# Side-chain changes in a minibinder against O-acetyl-ADP-ribose deacetylase

A tryptophan on a loop distinguishes this otherwise lysine-rich site on O-acetyl-ADP-ribose deacetylase (Regulator of RNase III) from Bacillota. All structures and binding outcomes here are computed, and none is measured.

Target sequence: MINHYEGTVFNTPAKTIVNTVNCVGVMGVGIALEFKLRFPEMYKDYKDKCNKNLVRIGRPYIYSHSDDLWILNFPTKKHWRNKSEIDWIEAGLKYFSENHSKVEMKSVAFPKLGTNNGGLDWEAVKDLMEKYLSDLDLDIYICLNEKNEVEGIEKKMLDLVNKADREHLIKEVGINAKQSTIIVDKQPVQRFWQINNFNGIGKKSYEKLFRYYYKLAKSQKRELVQMGLEI

Starting 87-residue minibinder: NEDEIMALLLSMLENLFDDSGDGDITEEDIEELFQDFFSRVKENGNISDSEKKKALDMIDEAIEALKKGNLKALVQKWKSAFRKRQQ

Predicted structure:
């Protein structure tokens, strides 16, 4: 059964989430950048596979992040410098449809495949996805990434970064004084990815901010509040 | 247009140097910066084949300059050439 979802793969109940990758080991933009930042061990494994020429068009593969989360890396480009081809998307979907039952996969969340940086027409890709996925014995989410409201862990990350002062950003996150001022002056930040677009915030500083607040939000550690009691 | 494209690239490279106050710039940093640059240029519409080729050549130049420890000098050369076009 196919479920259409306005948000991202990260905010579905699916155990398997699909990432779109090139074959040369770069996850620098879009959804792939977020996969890199959330799952650094997966990224390292992907790079090692690329260096060995093991990541190939038409051959999506699973990385087991945990018992509760699999990442399916779906090659949509040979190189990030090049466009996608519709036949490459079809080859990957065909391979997935023929092989998903070889593991105990019950649910999967797909993003749009090859449409953003790959340049493919979404209506054509959507038709292919429905053709190959509709009859599979799986719970399938097609994630449109069109939701304007923040949800999931991003909401916690935004709450945290919007409360940060300049000293916290410098000392704990490790960005410089100019960059900390840019962040504070733009609070409240509406979406976390917008920080990457702030004039004066470069990619490495954005990645420091993402990694710090993602880790902090995932830990969900409560600060101890001393109210005259020991805890 | 080429002036807007070059201004964006130079701004992104300048931010990369600002980010790297305590750390070294790597080949991965250059690859990701240019991947991001091309993504942003695509959002702005048409890029000509000659503009694309020029930007791809600049990637190769940047990586070679990084390997030789000359990246900052190369970027300053690009900034100087751009300013001369702007007068």
């Amino acid at each position: 059964m196919i479920n259409h979802y306005e948000g991202t793969v990260f905010n579905t109940p699916a155990k398997t989430i699909v990432n779109t990758v090139n074959c040369v080991g770069v996850m620098g933009v879009g959804i792939a950048l977020e996969f890199k930042l959330r799952f650094p061990e997966m990224y390292k494994d992907y790079k090692d596979k690329c260096n060995k020429n093991l990541v190939r068009i038409g051959r999506p593969y699973i990385y087991s992040h945990s018992d509760d989360l699999w990442i399916l890396n779906f090659p949509t480009k040979k190189h990030w410098r090049n466009k996608s081809e519709i036949d490459w998307i079809e080859a990957g979907l065909k391979y997935f449809s023929e092989n998903h039952s070889k593991v105990e996969m019950k649910s999967v969340a797909f993003p749009k495949l090859g449409t953003n940086n790959g340049g493919l027409d979404w209506e054509a890709v959507k038709d292919l996805m429905e053709k190959y996925l509709s009859d599979l014995d799986l719970d399938i989410y097609i994630c449109l990434n069109e939701k304007n409201e923040v949800e999931g862990i991003e909401k916690k990350m935004l709450d945290l970064v919007n409360k940060a002062d300049r000293e916290h950003l410098i000392k704990e996150v490790g960005i410089n004084a100019k960059q900390s001022t840019i962040i504070v002056d733009k609070q409240p930040v509406q979406r976390f990815w917008q920080i990457n677009n702030f004039n004066g915030i470069g990619k490495k500083s954005y990645e420091k901010l993402f990694r710090y607040y993602y880790k902090l939000a995932k830990s969900q550690k409560r600060e101890l509040v001393q109210m005259g009691l020991e805890i | 247009n080429e002036d807007e494209i070059m201004a964006l690239l130079l701004s992104m490279l300048e931010n990369l140097f600002d980010d790297s106050g305590d750390g070294d710039i790597t080949e991965e940093d250059i690859e990701e910066l240019f991947q991001d640059f091309f993504s942003r240029v695509k959002e702005n519409g048409n890029i000509s084949d000659s503009e694309k080729k020029k930007a791809l050549d600049m990637i190769d130049e940047a990586i070679e300059a990084l390997k030789k420890g000359n990246l900052k000098a190369l970027v300053q050369k690009w900034k100087s050439a751009f300013r001369k076009r702007q007068q």

Each variant changes the template, meaning the best binder so far, and is compared with it. Only an improvement replaces the template.

## 1. p.Glu28Arg/p.Arg40His

In binder helix 2, Glu28 forms salt bridges with target Lys36 and Lys47, while Arg40 hydrogen-bonds to target Asn196 and Asn197. This variant is a weaker predicted binder. Arg28 turns to the target backbone at Val24 and Gly25, and His40 only grazes target Asn197. Either loss of polar contacts could be responsible.

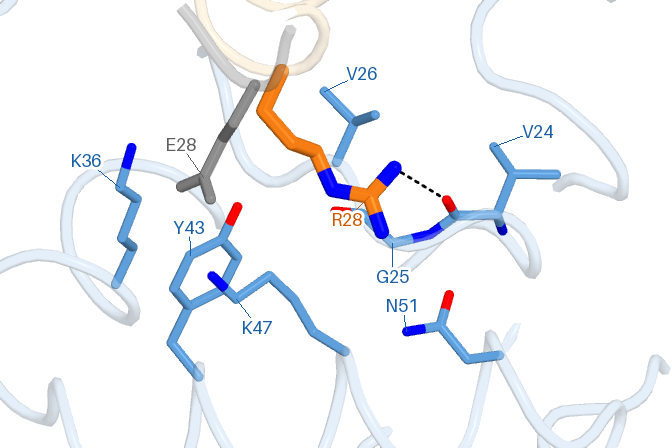
The p.Glu28Arg change, old side chain gray and new orange, with target residues including Lys36, Tyr43 and Lys47 in blue. The close-ups each come from a single predicted structure, whose polar contacts are dashed; some don't hold up in repeat predictions, and the text doesn't count them.

## 2. p.Asp29Gln/p.Gln35Phe

Also in helix 2, Asp29 pairs with target Lys204, and Gln35 hydrogen-bonds to the backbone of target Gly28. With these changes, the binder's hold is expected to loosen greatly. Both bonds disappear, although Phe35 rests against target Val26, Val29 and Trp80. Aromatic packing apparently cannot compensate.

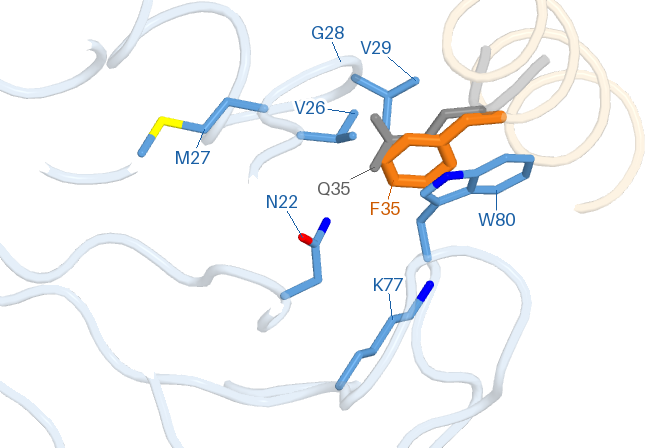
The p.Gln35Phe change with target Val26, Gly28, Val29 and Trp80.

## 3. p.Asp19Glu/p.Phe34Gly

Asp19, in helix 1, hydrogen-bonds along the target backbone from Gly202 to Ser205; Phe34, in helix 2, lies against target Trp80. Once changed, the binder is predicted to grip more tightly, and it becomes the template. Glu19 keeps part of that network at the start of a target helix, where negative charge is generally favorable. Gly34 nearly abandons Trp80, and the contacts do not explain the gain.

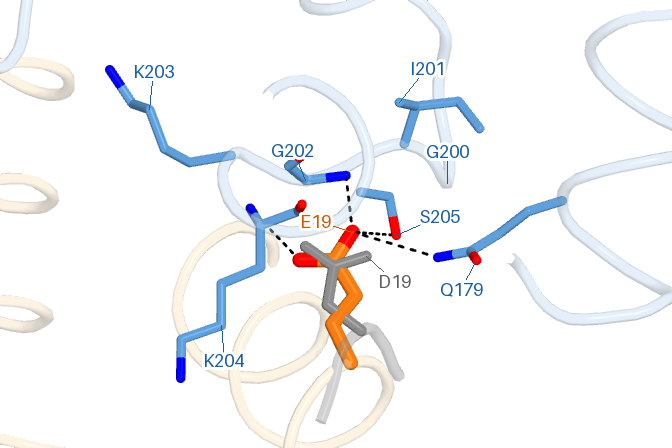
The p.Asp19Glu change with target Gln179 and Gly202 through Ser205.

## 4. p.Glu19Gln/p.Glu32Asp

Binder Glu19 caps that target helix, and Glu32 pairs with target Lys36. The changed form grips far less tightly in the model. Gln19 still bonds to the backbone, and Asp32 keeps the salt bridge but leaves target Gly28. Neutralizing the cap is a plausible cause, though shortening residue 32 may contribute.

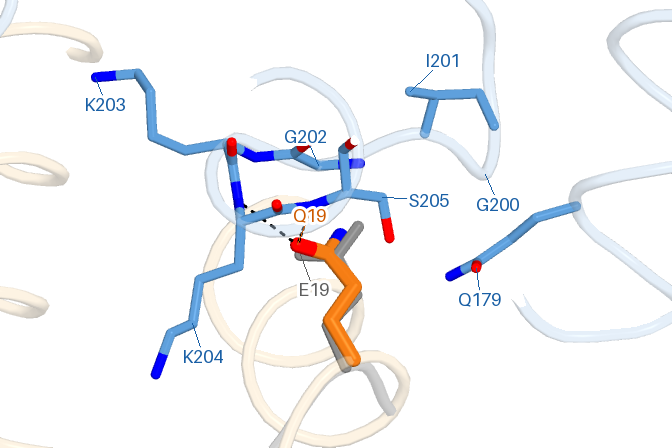
The p.Glu19Gln change with target Gly202 through Ser205.

## 5. p.Glu2Lys/p.Phe37Leu

Neither Glu2 in helix 1 nor Phe37 in helix 2 steadily contacts the target. The variant looks neither better nor worse in prediction. The replacements also make no lasting contact, which probably explains the tolerance.

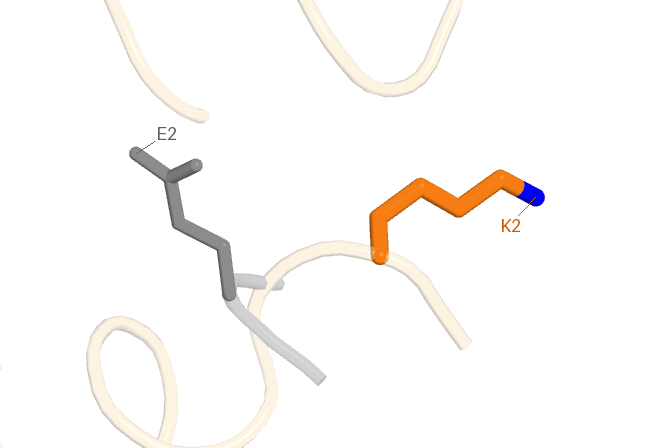
The p.Glu2Lys change, with the old binder overlaid on the new pose and no target residue near enough to draw.

## 6. p.Ser20Asp/p.Leu56Trp

Binder Ser20 hydrogen-bonds to target Lys204, and Leu56, in helix 3, leans on target Arg81. The predicted effect on binding is negative. Trp56 still meets Arg81, but Asp20 loses its partner, and binder Glu19 releases target Gln179. A second acid may disturb the neighboring cap.

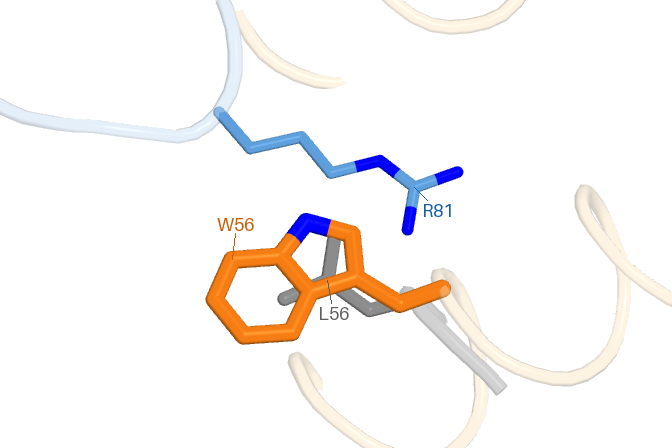
The p.Leu56Trp change with target Arg81.

## 7. p.Glu28Met/p.Leu56Trp

Binder Glu28 engages target Lys36, Tyr43 and Lys47, while Leu56 touches target Arg81. This variant is predicted to be an equally effective binder. Met28 settles against target Val26, and Trp56 stays on Arg81. The Glu28 salt bridges thus seem replaceable, and Asp20 becomes the likelier cause of the preceding loss.

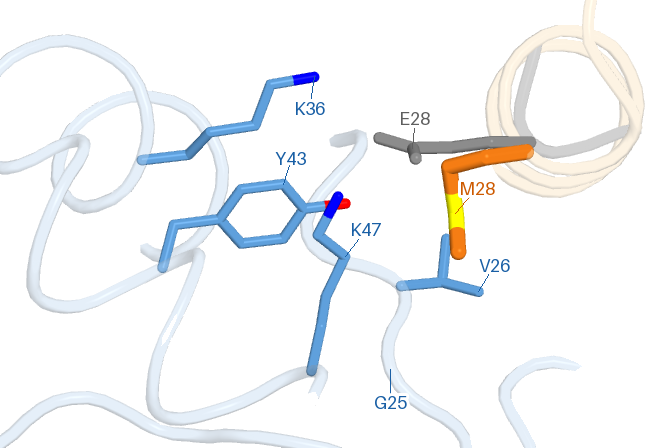
The p.Glu28Met change with target Val26, Lys36, Tyr43 and Lys47.

## 8. p.Gly23Glu/p.Ile59Val

Gly23, in a binder loop, has no steady partner; Ile59, in helix 3, touches target Trp80. With both changes present, the hold is predicted to tighten, and this variant becomes the template. Val59 retains Trp80, Glu23 brushes target Lys204, and binder Asp18 gains a hydrogen bond to target Asn176. Added negative charge near lysine may help, but neither change is tested alone.

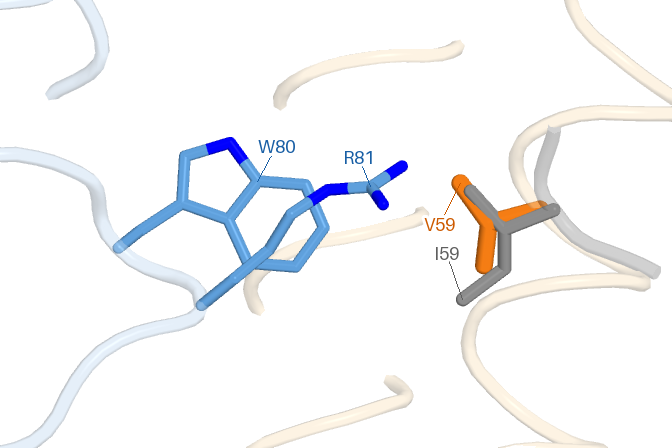
The p.Ile59Val change with target Trp80 and Arg81.

## 9. p.Asp36Phe/p.Lys42Glu

In helix 2, Asp36 pairs with target Lys203, and Lys42 bonds to the target Asn117 backbone near target Lys77. Once changed, the binder is expected to grip about as tightly as the template. Phe36 contacts target Val29 and Asn196, Glu42 pairs with target Lys83, and binder Asp29 takes over Lys203. These gains may offset the losses.

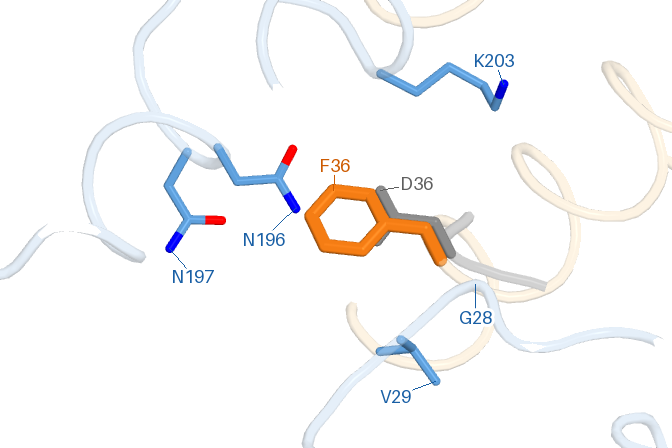
The p.Asp36Phe change with target Val29, Asn196 and Lys203.

## 10. p.Met12Arg/p.Leu56Asn

Met12, in helix 1, lacks a steady contact, whereas Leu56 lies across target Trp80 and Arg81. This form grips less tightly in the model. Arg12 bonds to the target Ile201 backbone, and Asn56 trades packing for a hydrogen bond to Arg81. Lost nonpolar contact probably outweighs the new bonds.

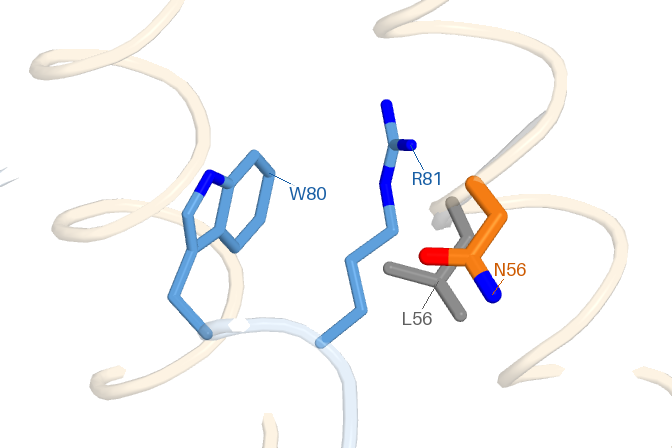
The p.Leu56Asn change with target Trp80 and Arg81.

## 11. p.Met12Arg/p.Lys72Arg

Neither Met12 nor Lys72, in binder helix 4, steadily touches the target. The modelled variant looks no better or worse than the template. Arg12 skims the target, and Arg72 stays clear. The salt bridge of binder Asp36 vanishes both here and in variant 10, which points to Asn56 as the liability there.

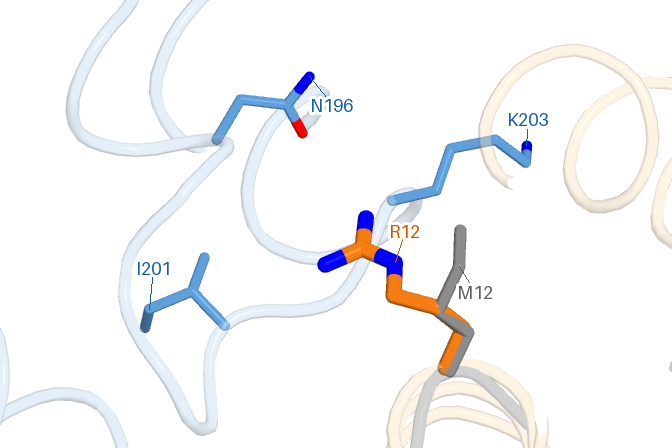
The p.Met12Arg change with target Asn196, Ile201 and Lys203.

## 12. p.Ser20Thr/p.Ser48Thr

Binder Ser20 bonds to target Lys204, while Ser48, in a loop, has no target partner. The computed effect on binding is neutral. Thr20 hardly reaches Lys204, and Thr48 remains unengaged. The hydrogen bond seems dispensable, suggesting that charge is the difficulty with Asp20.

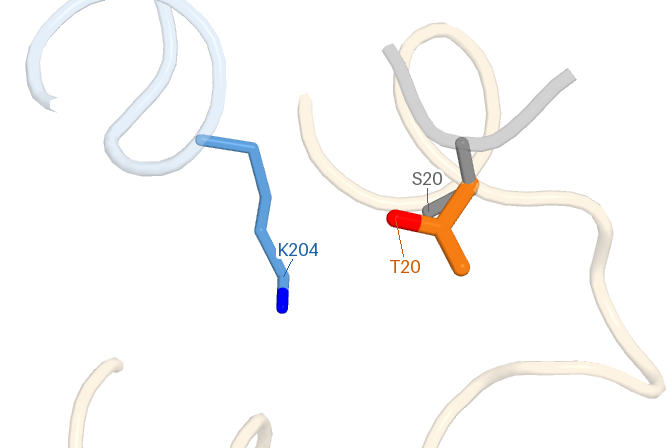
The p.Ser20Thr change with target Lys204.

## 13. p.Gly34Phe/p.Lys54Ser

Binder Gly34 scarcely meets target Trp80, and Lys54, in helix 3, makes no lasting contact. This variant is a weaker predicted binder. Ser54 stays unengaged, and Phe34 regains Trp80, but binder Glu31 loses its bond to that residue. As variant 3 also suggests, a ring here may crowd its neighbors.

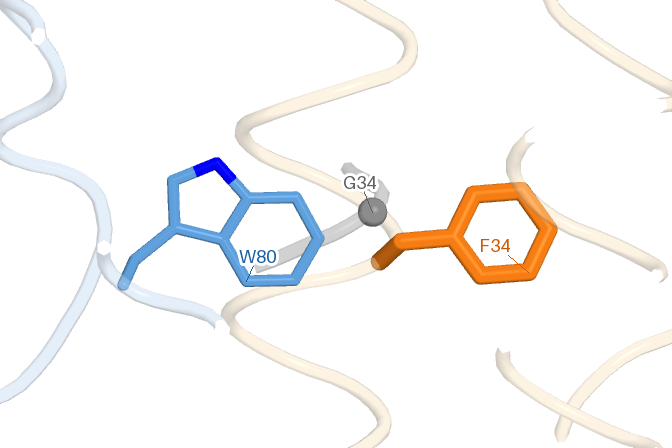
The p.Gly34Phe change with target Trp80.

## 14. p.Asp18Ser/p.Leu56Val

Binder Asp18 bonds to target Asn176, and Leu56 spans target Trp80 and Arg81. With these changes, the hold is predicted to stay about the same. Ser18 only grazes Asn176, and Val56 keeps Arg81 alone. A smaller nonpolar residue apparently suffices at position 56.

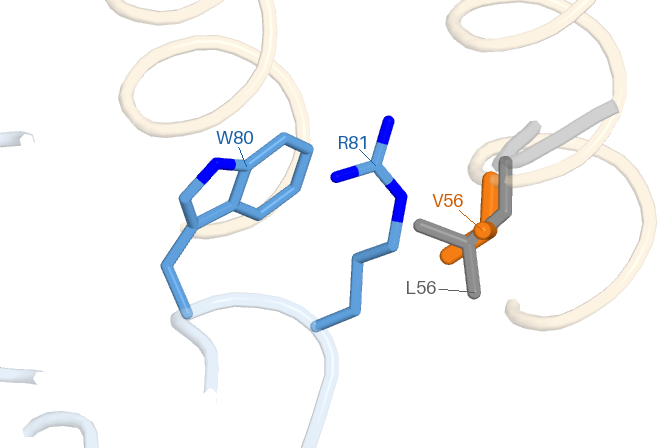
The p.Leu56Val change with target Trp80 and Arg81.

## 15. p.Phe38Leu/p.Leu56Phe

Binder Phe38, in helix 2, and Leu56 both press against target Trp80 and Arg81. Once they are swapped, the binder is expected to grip more loosely. Leu38 keeps only Trp80, and Phe56 hardly reaches Arg81. Since composition is unchanged, the placement of bulk seems to matter.

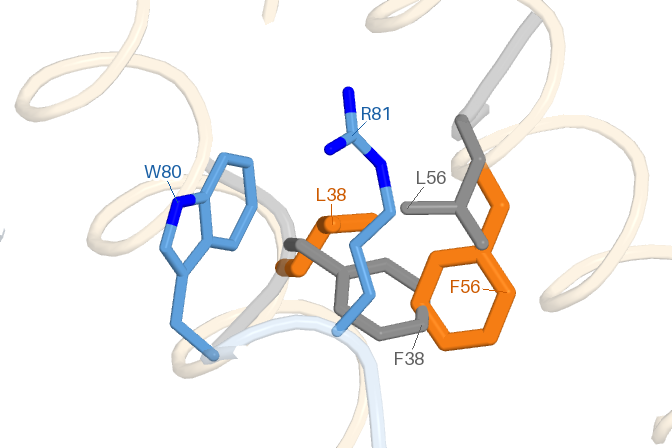
The p.Phe38Leu/p.Leu56Phe changes with target Trp80 and Arg81.

## 16. p.Glu28Gln/p.Glu31Arg

Binder Glu28 engages target Tyr43 and Lys47, and Glu31 hydrogen-bonds to target Trp80. This form grips about as tightly in the model. Gln28 keeps the Tyr43 bond, while Arg31 finds target Val26 and the Val24 backbone. Alternative contacts appear to compensate for both acids.

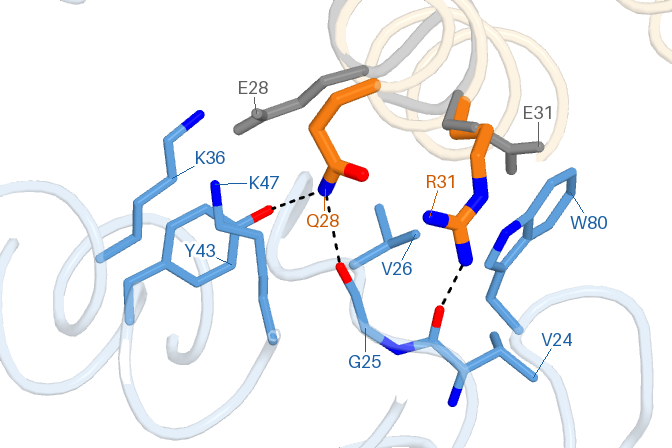
The p.Glu28Gln/p.Glu31Arg changes with target Val24, Val26, Tyr43, Lys47 and Trp80.

## 17. p.Glu28Arg/p.Arg40Leu

Binder Glu28 pairs with target Lys47, and Arg40 bonds to target Asn197. The variant looks like a far worse binder in prediction. Arg28 lies against Lys47, and Leu40 has no steady partner. Both charge repulsion and the missing hydrogen bond could contribute.

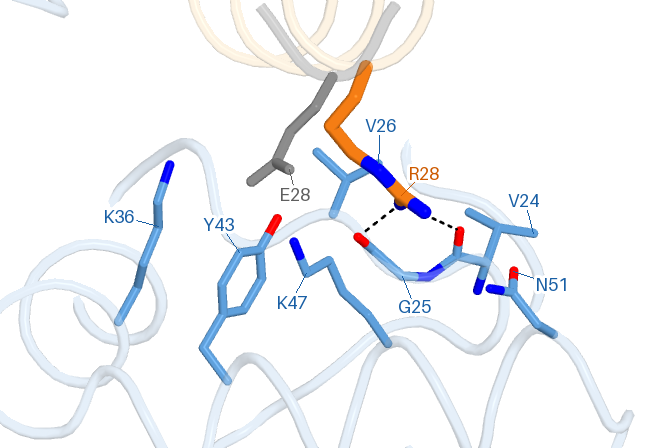
The p.Glu28Arg change with target Gly25, Tyr43 and Lys47.

## 18. p.Phe38Leu/p.Arg40Glu

Binder Phe38 rests on target Trp80 and Arg81, while Arg40 reaches target Asn197. The predicted effect on binding is strongly negative. Leu38 retains only Arg81, and Glu40 disengages. Every replacement at either position accompanies a loss, suggesting that both matter, although neither is changed alone.

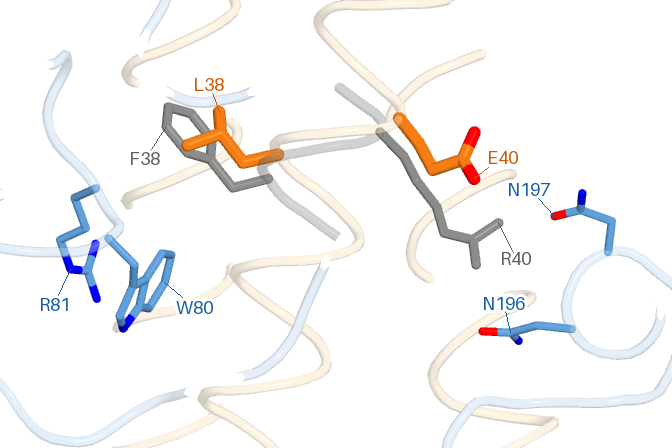
The p.Phe38Leu/p.Arg40Glu changes with target Trp80, Arg81, Asn196 and Asn197.

## The final design and what the target favors

The best design is variant 8, carrying p.Asp19Glu/p.Gly23Glu/p.Phe34Gly/p.Ile59Val. It is predicted to bind better than the start, through a confidently modelled interface.

Final sequence: NEDEIMALLLSMLENLFDESGDEDITEEDIEELGQDFFSRVKENGNISDSEKKKALDMVDEAIEALKKGNLKALVQKWKSAFRKRQQ

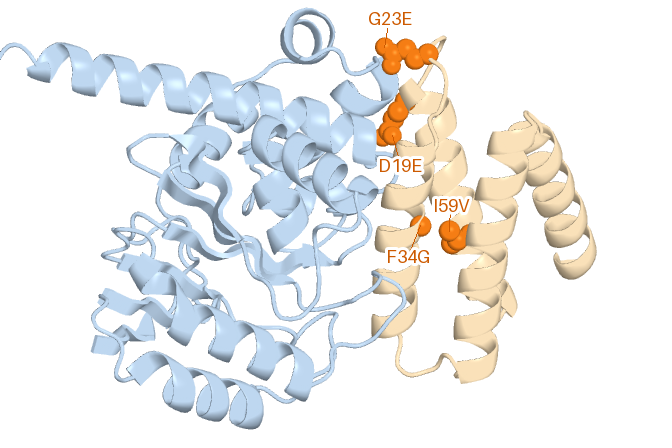
The final complex, with the target pale blue, the binder pale orange and side chains that differ from the start as orange spheres.

The predictions favor glutamate at binder position 19 to cap the target helix beginning at Lys203. Around target Trp80 and Arg81, they favor binder Phe38, Val59 and a nonpolar residue at 56, with glycine preferred to phenylalanine at 34. Along helix 2, they support keeping Glu32, Gln35 and Arg40 for their polar contacts with target Lys36, Gly28 and Asn197, respectively. Binder positions 18, 28, 31, 36 and 42 accept some substitution despite contacting the target.

The predictions discourage glutamine at binder position 19, aspartate at 20 and asparagine at 56, and they cast doubt on arginine at 28 and glutamine at 29. Because all changes come in pairs, each of these single-residue preferences remains an inference.